Target: a DUF1871 family protein from Thermaceae.

Target sequence: MQDLAAQVQTYLQIYDPLGLGELAPPEQLYGPVVAEIVEQLALVRSAEEAAQAIHRVLYLAYGNQAGSVRNYAELGRDLFRLFQQDA

Starting minibinder sequence: SEEEEARLIERLLREADAEAEREGKPEARVPFIERVIFASGFSSRFIRALFRAMLRRNPKLSGEILALYQRVLARRAQ

In silico complex, binder last:
Amino acid sequence: MQDLAAQVQTYLQIYDPLGLGELAPPEQLYGPVVAEIVEQLALVRSAEEAAQAIHRVLYLAYGNQAGSVRNYAELGRDLFRLFQQDA
Amino acid sequence: SEEEEARLIERLLREADAEAEREGKPEARVPFIERVIFASGFSSRFIRALFRAMLRRNPKLSGEILALYQRVLARRAQ
């Protein structure tokens, strides 16, 4: 049994798409959005859809700091792959 | 600089590949990188960049890579 929420949080901390790692310790980052991202990733059917879902959740939570969706391609691909392995 | 960091990361990953080849075990990359991280004073930003590169280069080792990252975080929190 994998803990997908913990894995998603760790990927977010490592990728740090908002660039917050110089402002706070990594373990304090991204916790509020993890559950929603896990829910969205269970619904996506491609790496591109995963990137779009992650970007959308972060944009809604953090605004323009989320940046361009194209900056989420690698994170989306890697998390999509993770969810396919656990599906 | 970002360019210098990227070159060092690439070198470390090539060295980890060499270790895996010598051991005949793909997962030997992870303890190799662990020794490097704990022997060095890398910044948190560099550590995250290194782990992103590790995940991209060896996605089938993601479980081992994430477990190492959690150990790194735990040690730095002290």

All structures and binding effects described here are computed, not measured.

## Trial 1: F51Y+R56D+L66V

In the starting binder, the initial working design, F51 rests against target I14, R56 forms a salt bridge with target E74, and L66 contacts target Q7 and T10. The predicted effect is negative, and no reliable binding mode emerges. Aspartate may repel target E74, although the three mutations cannot be separated.

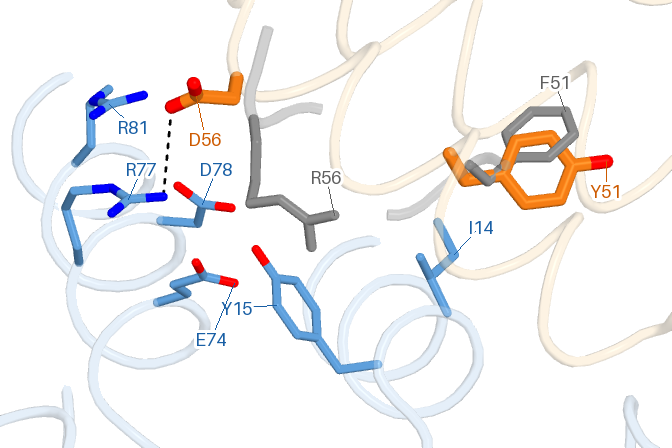
Binder R56D and F51Y near target I14, Y15 and E74, with old side chains gray, new ones orange and target residues blue. Dashes in these pictures mark polar contacts in a single prediction; the text counts only contacts that most of the models share.

## Trial 2: F51W+L66F

Larger aromatics replace binder F51, on target I14, and L66, on target Q7 and T10. This pair has a negative predicted effect. The binder's placement becomes uncertain, perhaps because the added bulk holds its helices away from the target.

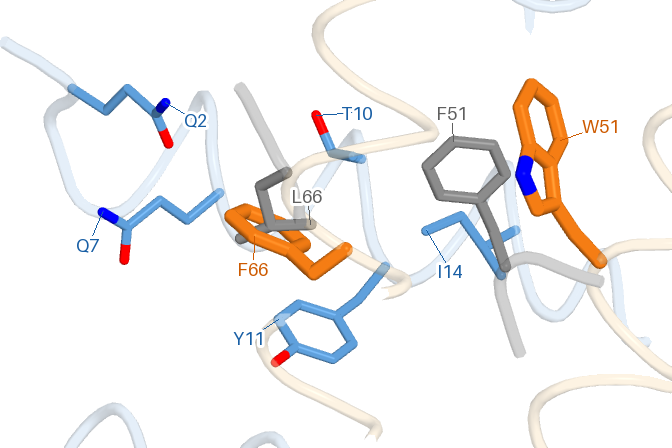
Binder L66F and F51W with target Q7, T10, Y11 and I14.

## Trial 3: F51W+L55F

Binder F51 and L55, a turn apart on helix 3, share target I14, and L55 also reaches target Y11. Enlarging both is negative in the prediction. No dependable complex results, so crowding around I14 is only a possible explanation.

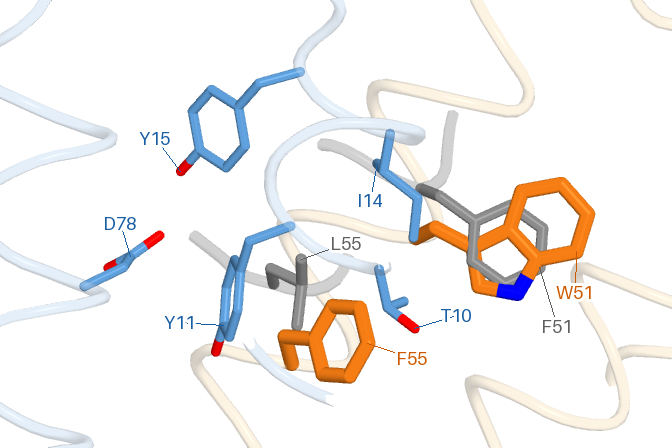
Binder L55F and F51W with target Y11, I14 and Y15.

## Trial 4: F51I+Y69L

Aliphatic side chains replace binder F51 and Y69, which meet target I14 from helices 3 and 4. The predicted effect is neutral, and the working design stays.

The binder shifts: L69 still contacts target I14, I51 only grazes it, and R48 leaves it. Compensation may come from binder R52, now paired with target E74, and L66, now reaching target Q13 and I14.

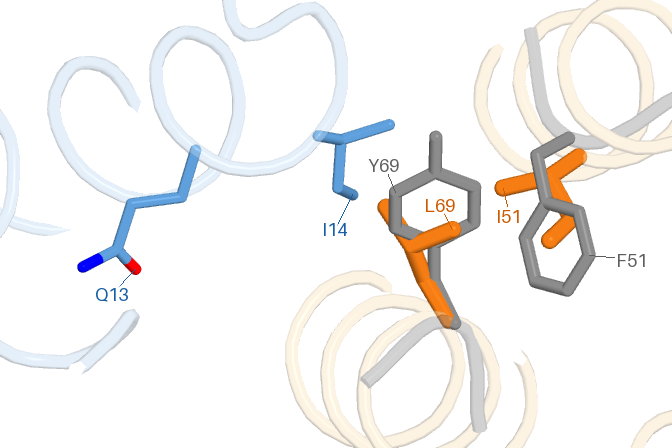
Binder Y69L and F51I beside target Q13 and I14, with the old binder superimposed on the new pose.

## Trial 5: R48E+R56P+Q70K

Binder R48 lies against target I14, R56 pairs with target E74, and Q70 hydrogen-bonds to target T10. Together the mutations have a negative predicted effect, leaving the interface undefined. Proline cannot form the salt bridge and may distort helix 3, while the charge reversal at 48 could also contribute.

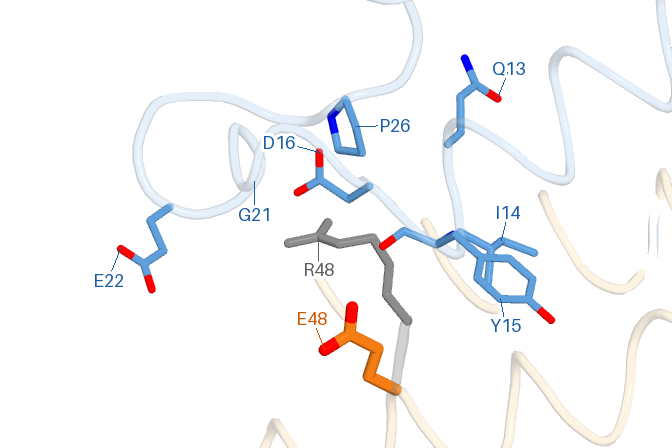
Binder R48E with target I14, D16 and E22.

## Trial 6: L55E+R56P

Binder L55 covers target Y11 and I14, next to the salt bridge from R56 to target E74. The predicted effect is negative, with no convincing docked arrangement. A carboxylate against hydrophobic side chains and a proline within a helix are both plausible causes.

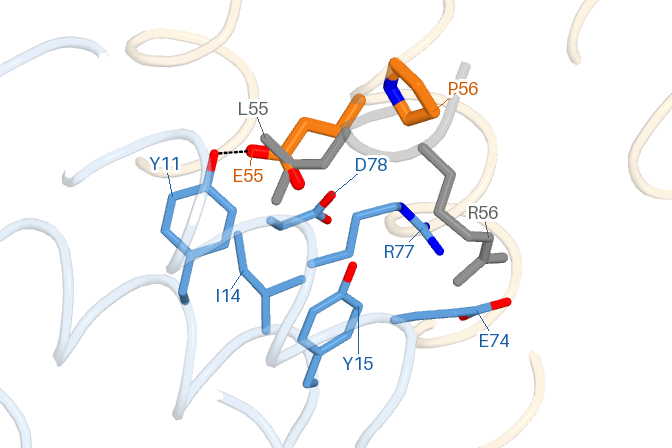
Binder L55E and R56P with target Y11, I14 and E74.

## Trial 7: R48V+R56K+L73W

Binder R48, R56 and L73 touch target I14, E74 and P26, respectively. Their joint replacement gives a negative predicted effect, and the new contacts cannot be assigned. Lysine preserves the charge at 56, so the short, branched valine or bulky tryptophan seems more suspect.

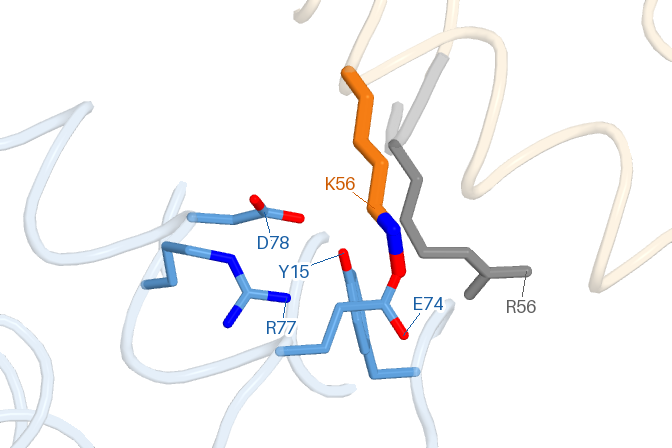
Binder R56K with target Y15, E74, R77 and D78.

## Trial 8: R48P+R52M+L55Y

All three original binder residues contact target I14, with R52 extending to target Y15 and L55 to target Y11. Here the predicted effect is negative. The binder finds no clear position, possibly because proline strains helix 3 while two positive charges disappear opposite an acidic target.

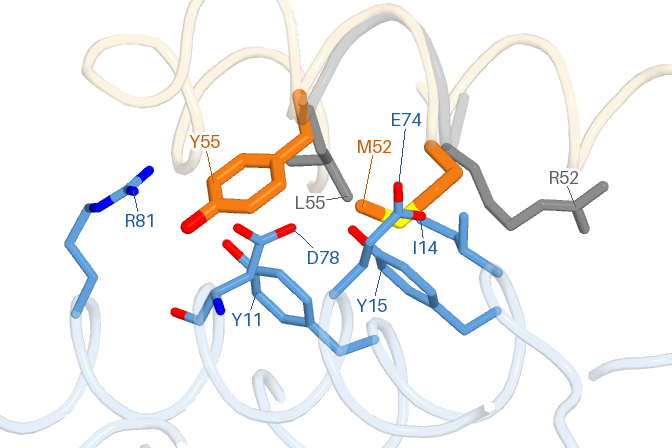
Binder L55Y and R52M near target Y11, I14 and Y15, with the variant superimposed on the earlier design's pose.

## Trial 9: L66F+L73Q

On binder helix 4, L66 sits against target Q7 and T10, and L73 against target P26. Replacing these leucines has a negative predicted effect and leaves the geometry unresolved. L66F recurs from trial 2, suggesting a poor fit for the ring, but neither trial isolates it.

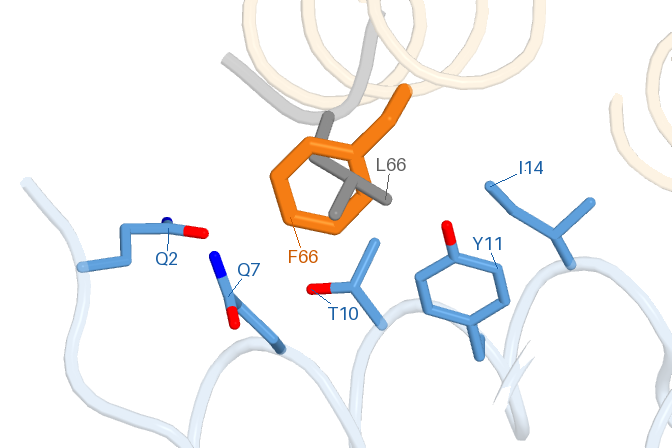
Binder L66F with target Q7, T10 and Y11.

## Trial 10: R45K+R48Q

Binder R45 brushes target E22, while R48 rests on target I14. The predicted effect is negligible, so the starting sequence remains the working design.

Binder K45 makes no lasting contact, but Q48 hydrogen-bonds to the target backbone at I14 and Y15, and R52 does so at Y15. Binder L66 gains target Q13 as F51 loses target I14. These gains and losses may cancel.

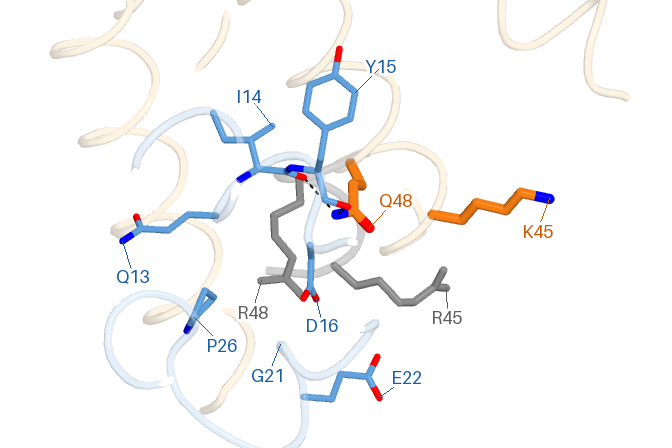
Binder R48Q and R45K with target I14, Y15 and E22.

## Trial 11: F32Y+A67E+A74E

Binder F32, on helix 2, and A67 and A74, on helix 4, have no persistent target contacts. The predicted effect is strongly positive, and this variant becomes the working design.

Binder E67 now lies against target M1 and hydrogen-bonds to its backbone, plausibly extending the interface to the start of the target chain. Binder Y32 and E74 still lack stable partners on the target. They could act indirectly, so E67 cannot take sole credit.

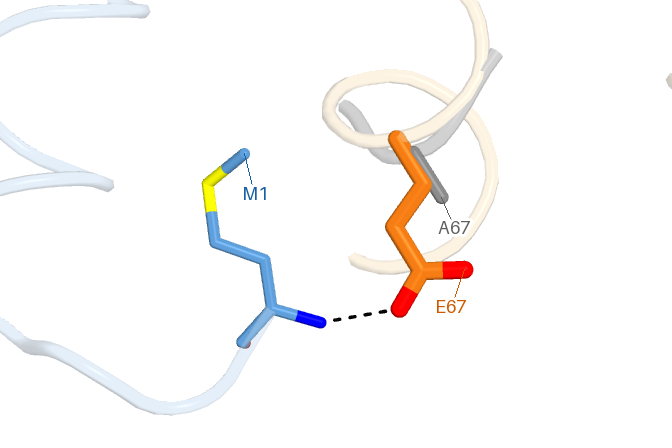
Binder A67E with target M1.

## Trial 12: R52M+R56D+Y69L

In the new working design, R52 contacts target I14 and Y15 and hydrogen-bonds to the I14 backbone. Binder R56 pairs with target E74, and Y69 touches target T10 and I14. A large negative effect is predicted, with no trustworthy binding mode. Methionine's side chain cannot donate that hydrogen bond, and aspartate may repel target E74. Y69L, tolerated alongside F51I earlier, seems less suspect.

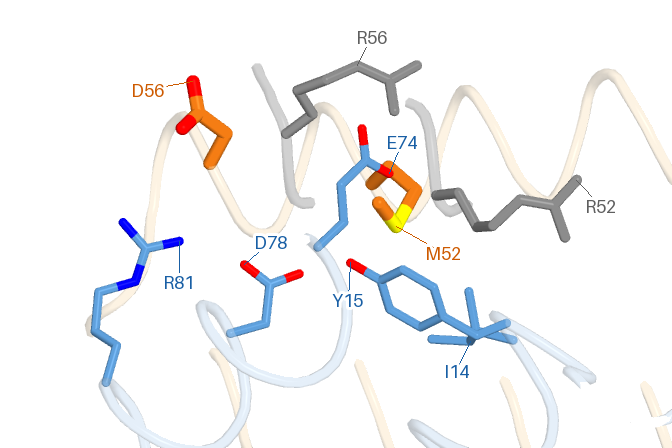
Binder R52M and R56D with target I14, Y15 and E74.

## Trial 13: F51H+R56K

Binder F51 contacts target I14, and R56 forms the salt bridge to target E74. The predicted effect is positive, and both mutations enter the working design.

H51 and K56 keep the same partners, so the contacts do not explain the gain. A compact ring may suit position 51, consistent with the losses involving tyrosine and tryptophan, but neither mutation is tested alone.

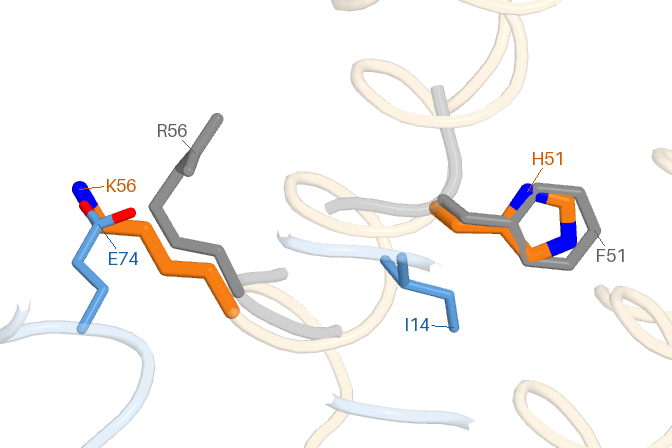
Binder F51H and R56K with target I14 and E74.

## Trial 14: S62P+Y69F

Binder S62 lightly touches target Y11, and Y69 spans target T10, Q13 and I14. Predicted binding is essentially unchanged, and the working design is retained.

Both replacements preserve those contacts, suggesting that the ring at 69 matters more than its hydroxyl. Binder R48 trades a salt bridge with target E22 for a hydrogen bond to the target Q13 backbone.

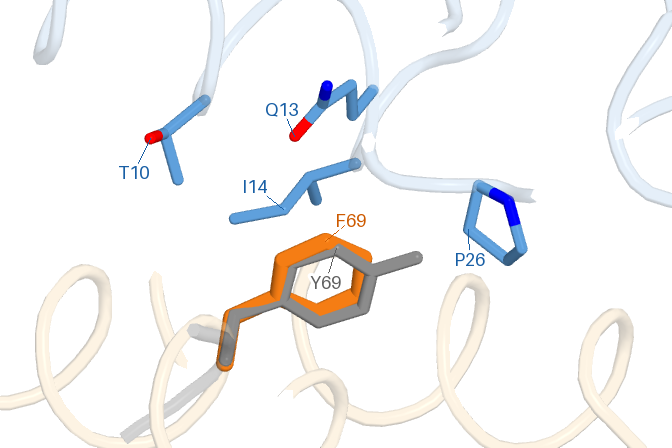
Binder Y69F with target T10, Q13 and I14.

## Trial 15: E67H+Q70D+A77E

Binder E67 engages target M1, Q70 hydrogen-bonds to target T10 and Q13, and A77 has no consistent target partner. The combination is strongly negative in its predicted effect.

H67 releases target M1, D70 retains only the T10 bond, and E77 approaches the like-charged target E27. Binder R48 also loses its bridge to target E22, and L73 its contact with target P26. Lost hydrogen bonds and repulsion probably both contribute.

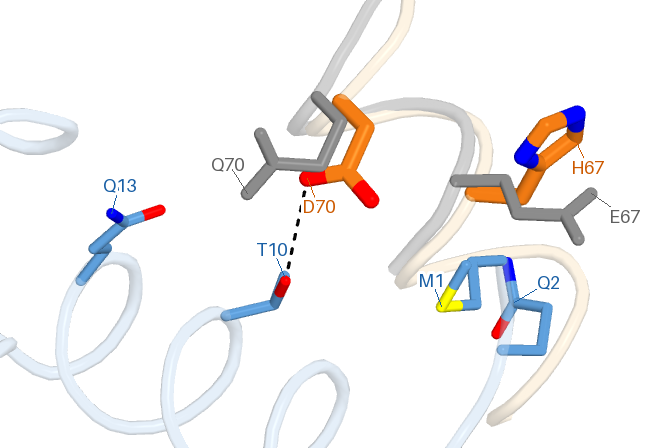
Binder Q70D and E67H with target M1, T10 and Q13.

## Trial 16: R48K+R52K+L66K

Binder R48 touches target I14 and forms salt bridges with D16 and E22. Binder R52 contacts target I14 and Y15, including the backbone hydrogen bond, and L66 nestles among target M1, Q7, T10 and Y11. The predicted effect is large and negative, so the working design stands.

The binder moves: K48 only skims target I14 and Y15, and K66 retains just target T10. K52 keeps target Y15 and takes over the target E74 salt bridge from K56. Binder Y69 and Q70 lose target T10, and new contacts from binder L55, K56 and P59 apparently fail to compensate. Lysine may poorly mimic arginine's branched hydrogen bonding, and its charge may be unwelcome at 66.

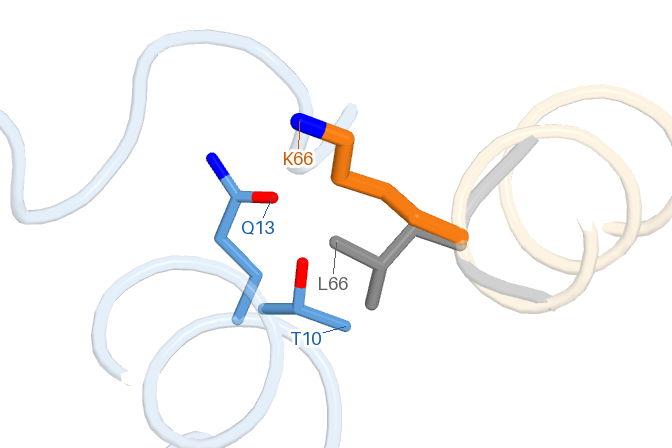
Binder L66K near target T10 and Q13, with the old binder superimposed on the new pose.

## Final design and target preferences

The best design comes from trial 13 and carries F32Y+F51H+R56K+A67E+A74E, with a strongly positive predicted effect relative to the start and a confidently modelled interface.

Final sequence: SEEEEARLIERLLREADAEAEREGKPEARVPYIERVIFASGFSSRFIRALHRAMLKRNPKLSGEILELYQRVLERRAQ

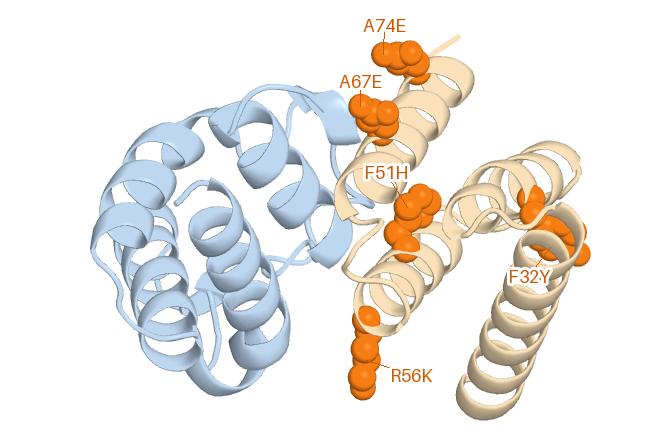
The final complex, with the target pale blue, the binder pale orange and side chains that differ from the start as orange spheres.

The predictions favor a binder that surrounds target I14 using positions 48, 51, 52, 55 and 69. On binder helix 3, they favor arginine at 48 facing target D16 and E22 (glutamine appears tolerated), a compact residue such as histidine at 51, arginine at 52 for the target backbone, leucine at 55, and a positive charge at 56 opposite target E74. On helix 4, they favor leucine at 66 and 73, glutamate at 67 reaching target M1, tyrosine or a similarly hydrophobic residue at 69, and glutamine at 70 for target T10 and Q13.

Because every trial combines mutations, these preferences remain inferences. The predictions disfavor larger aromatics at binder positions 51, 55 and 66, charges at 55 and 66, proline in helix 3, and acidic residues facing target E27 or E74.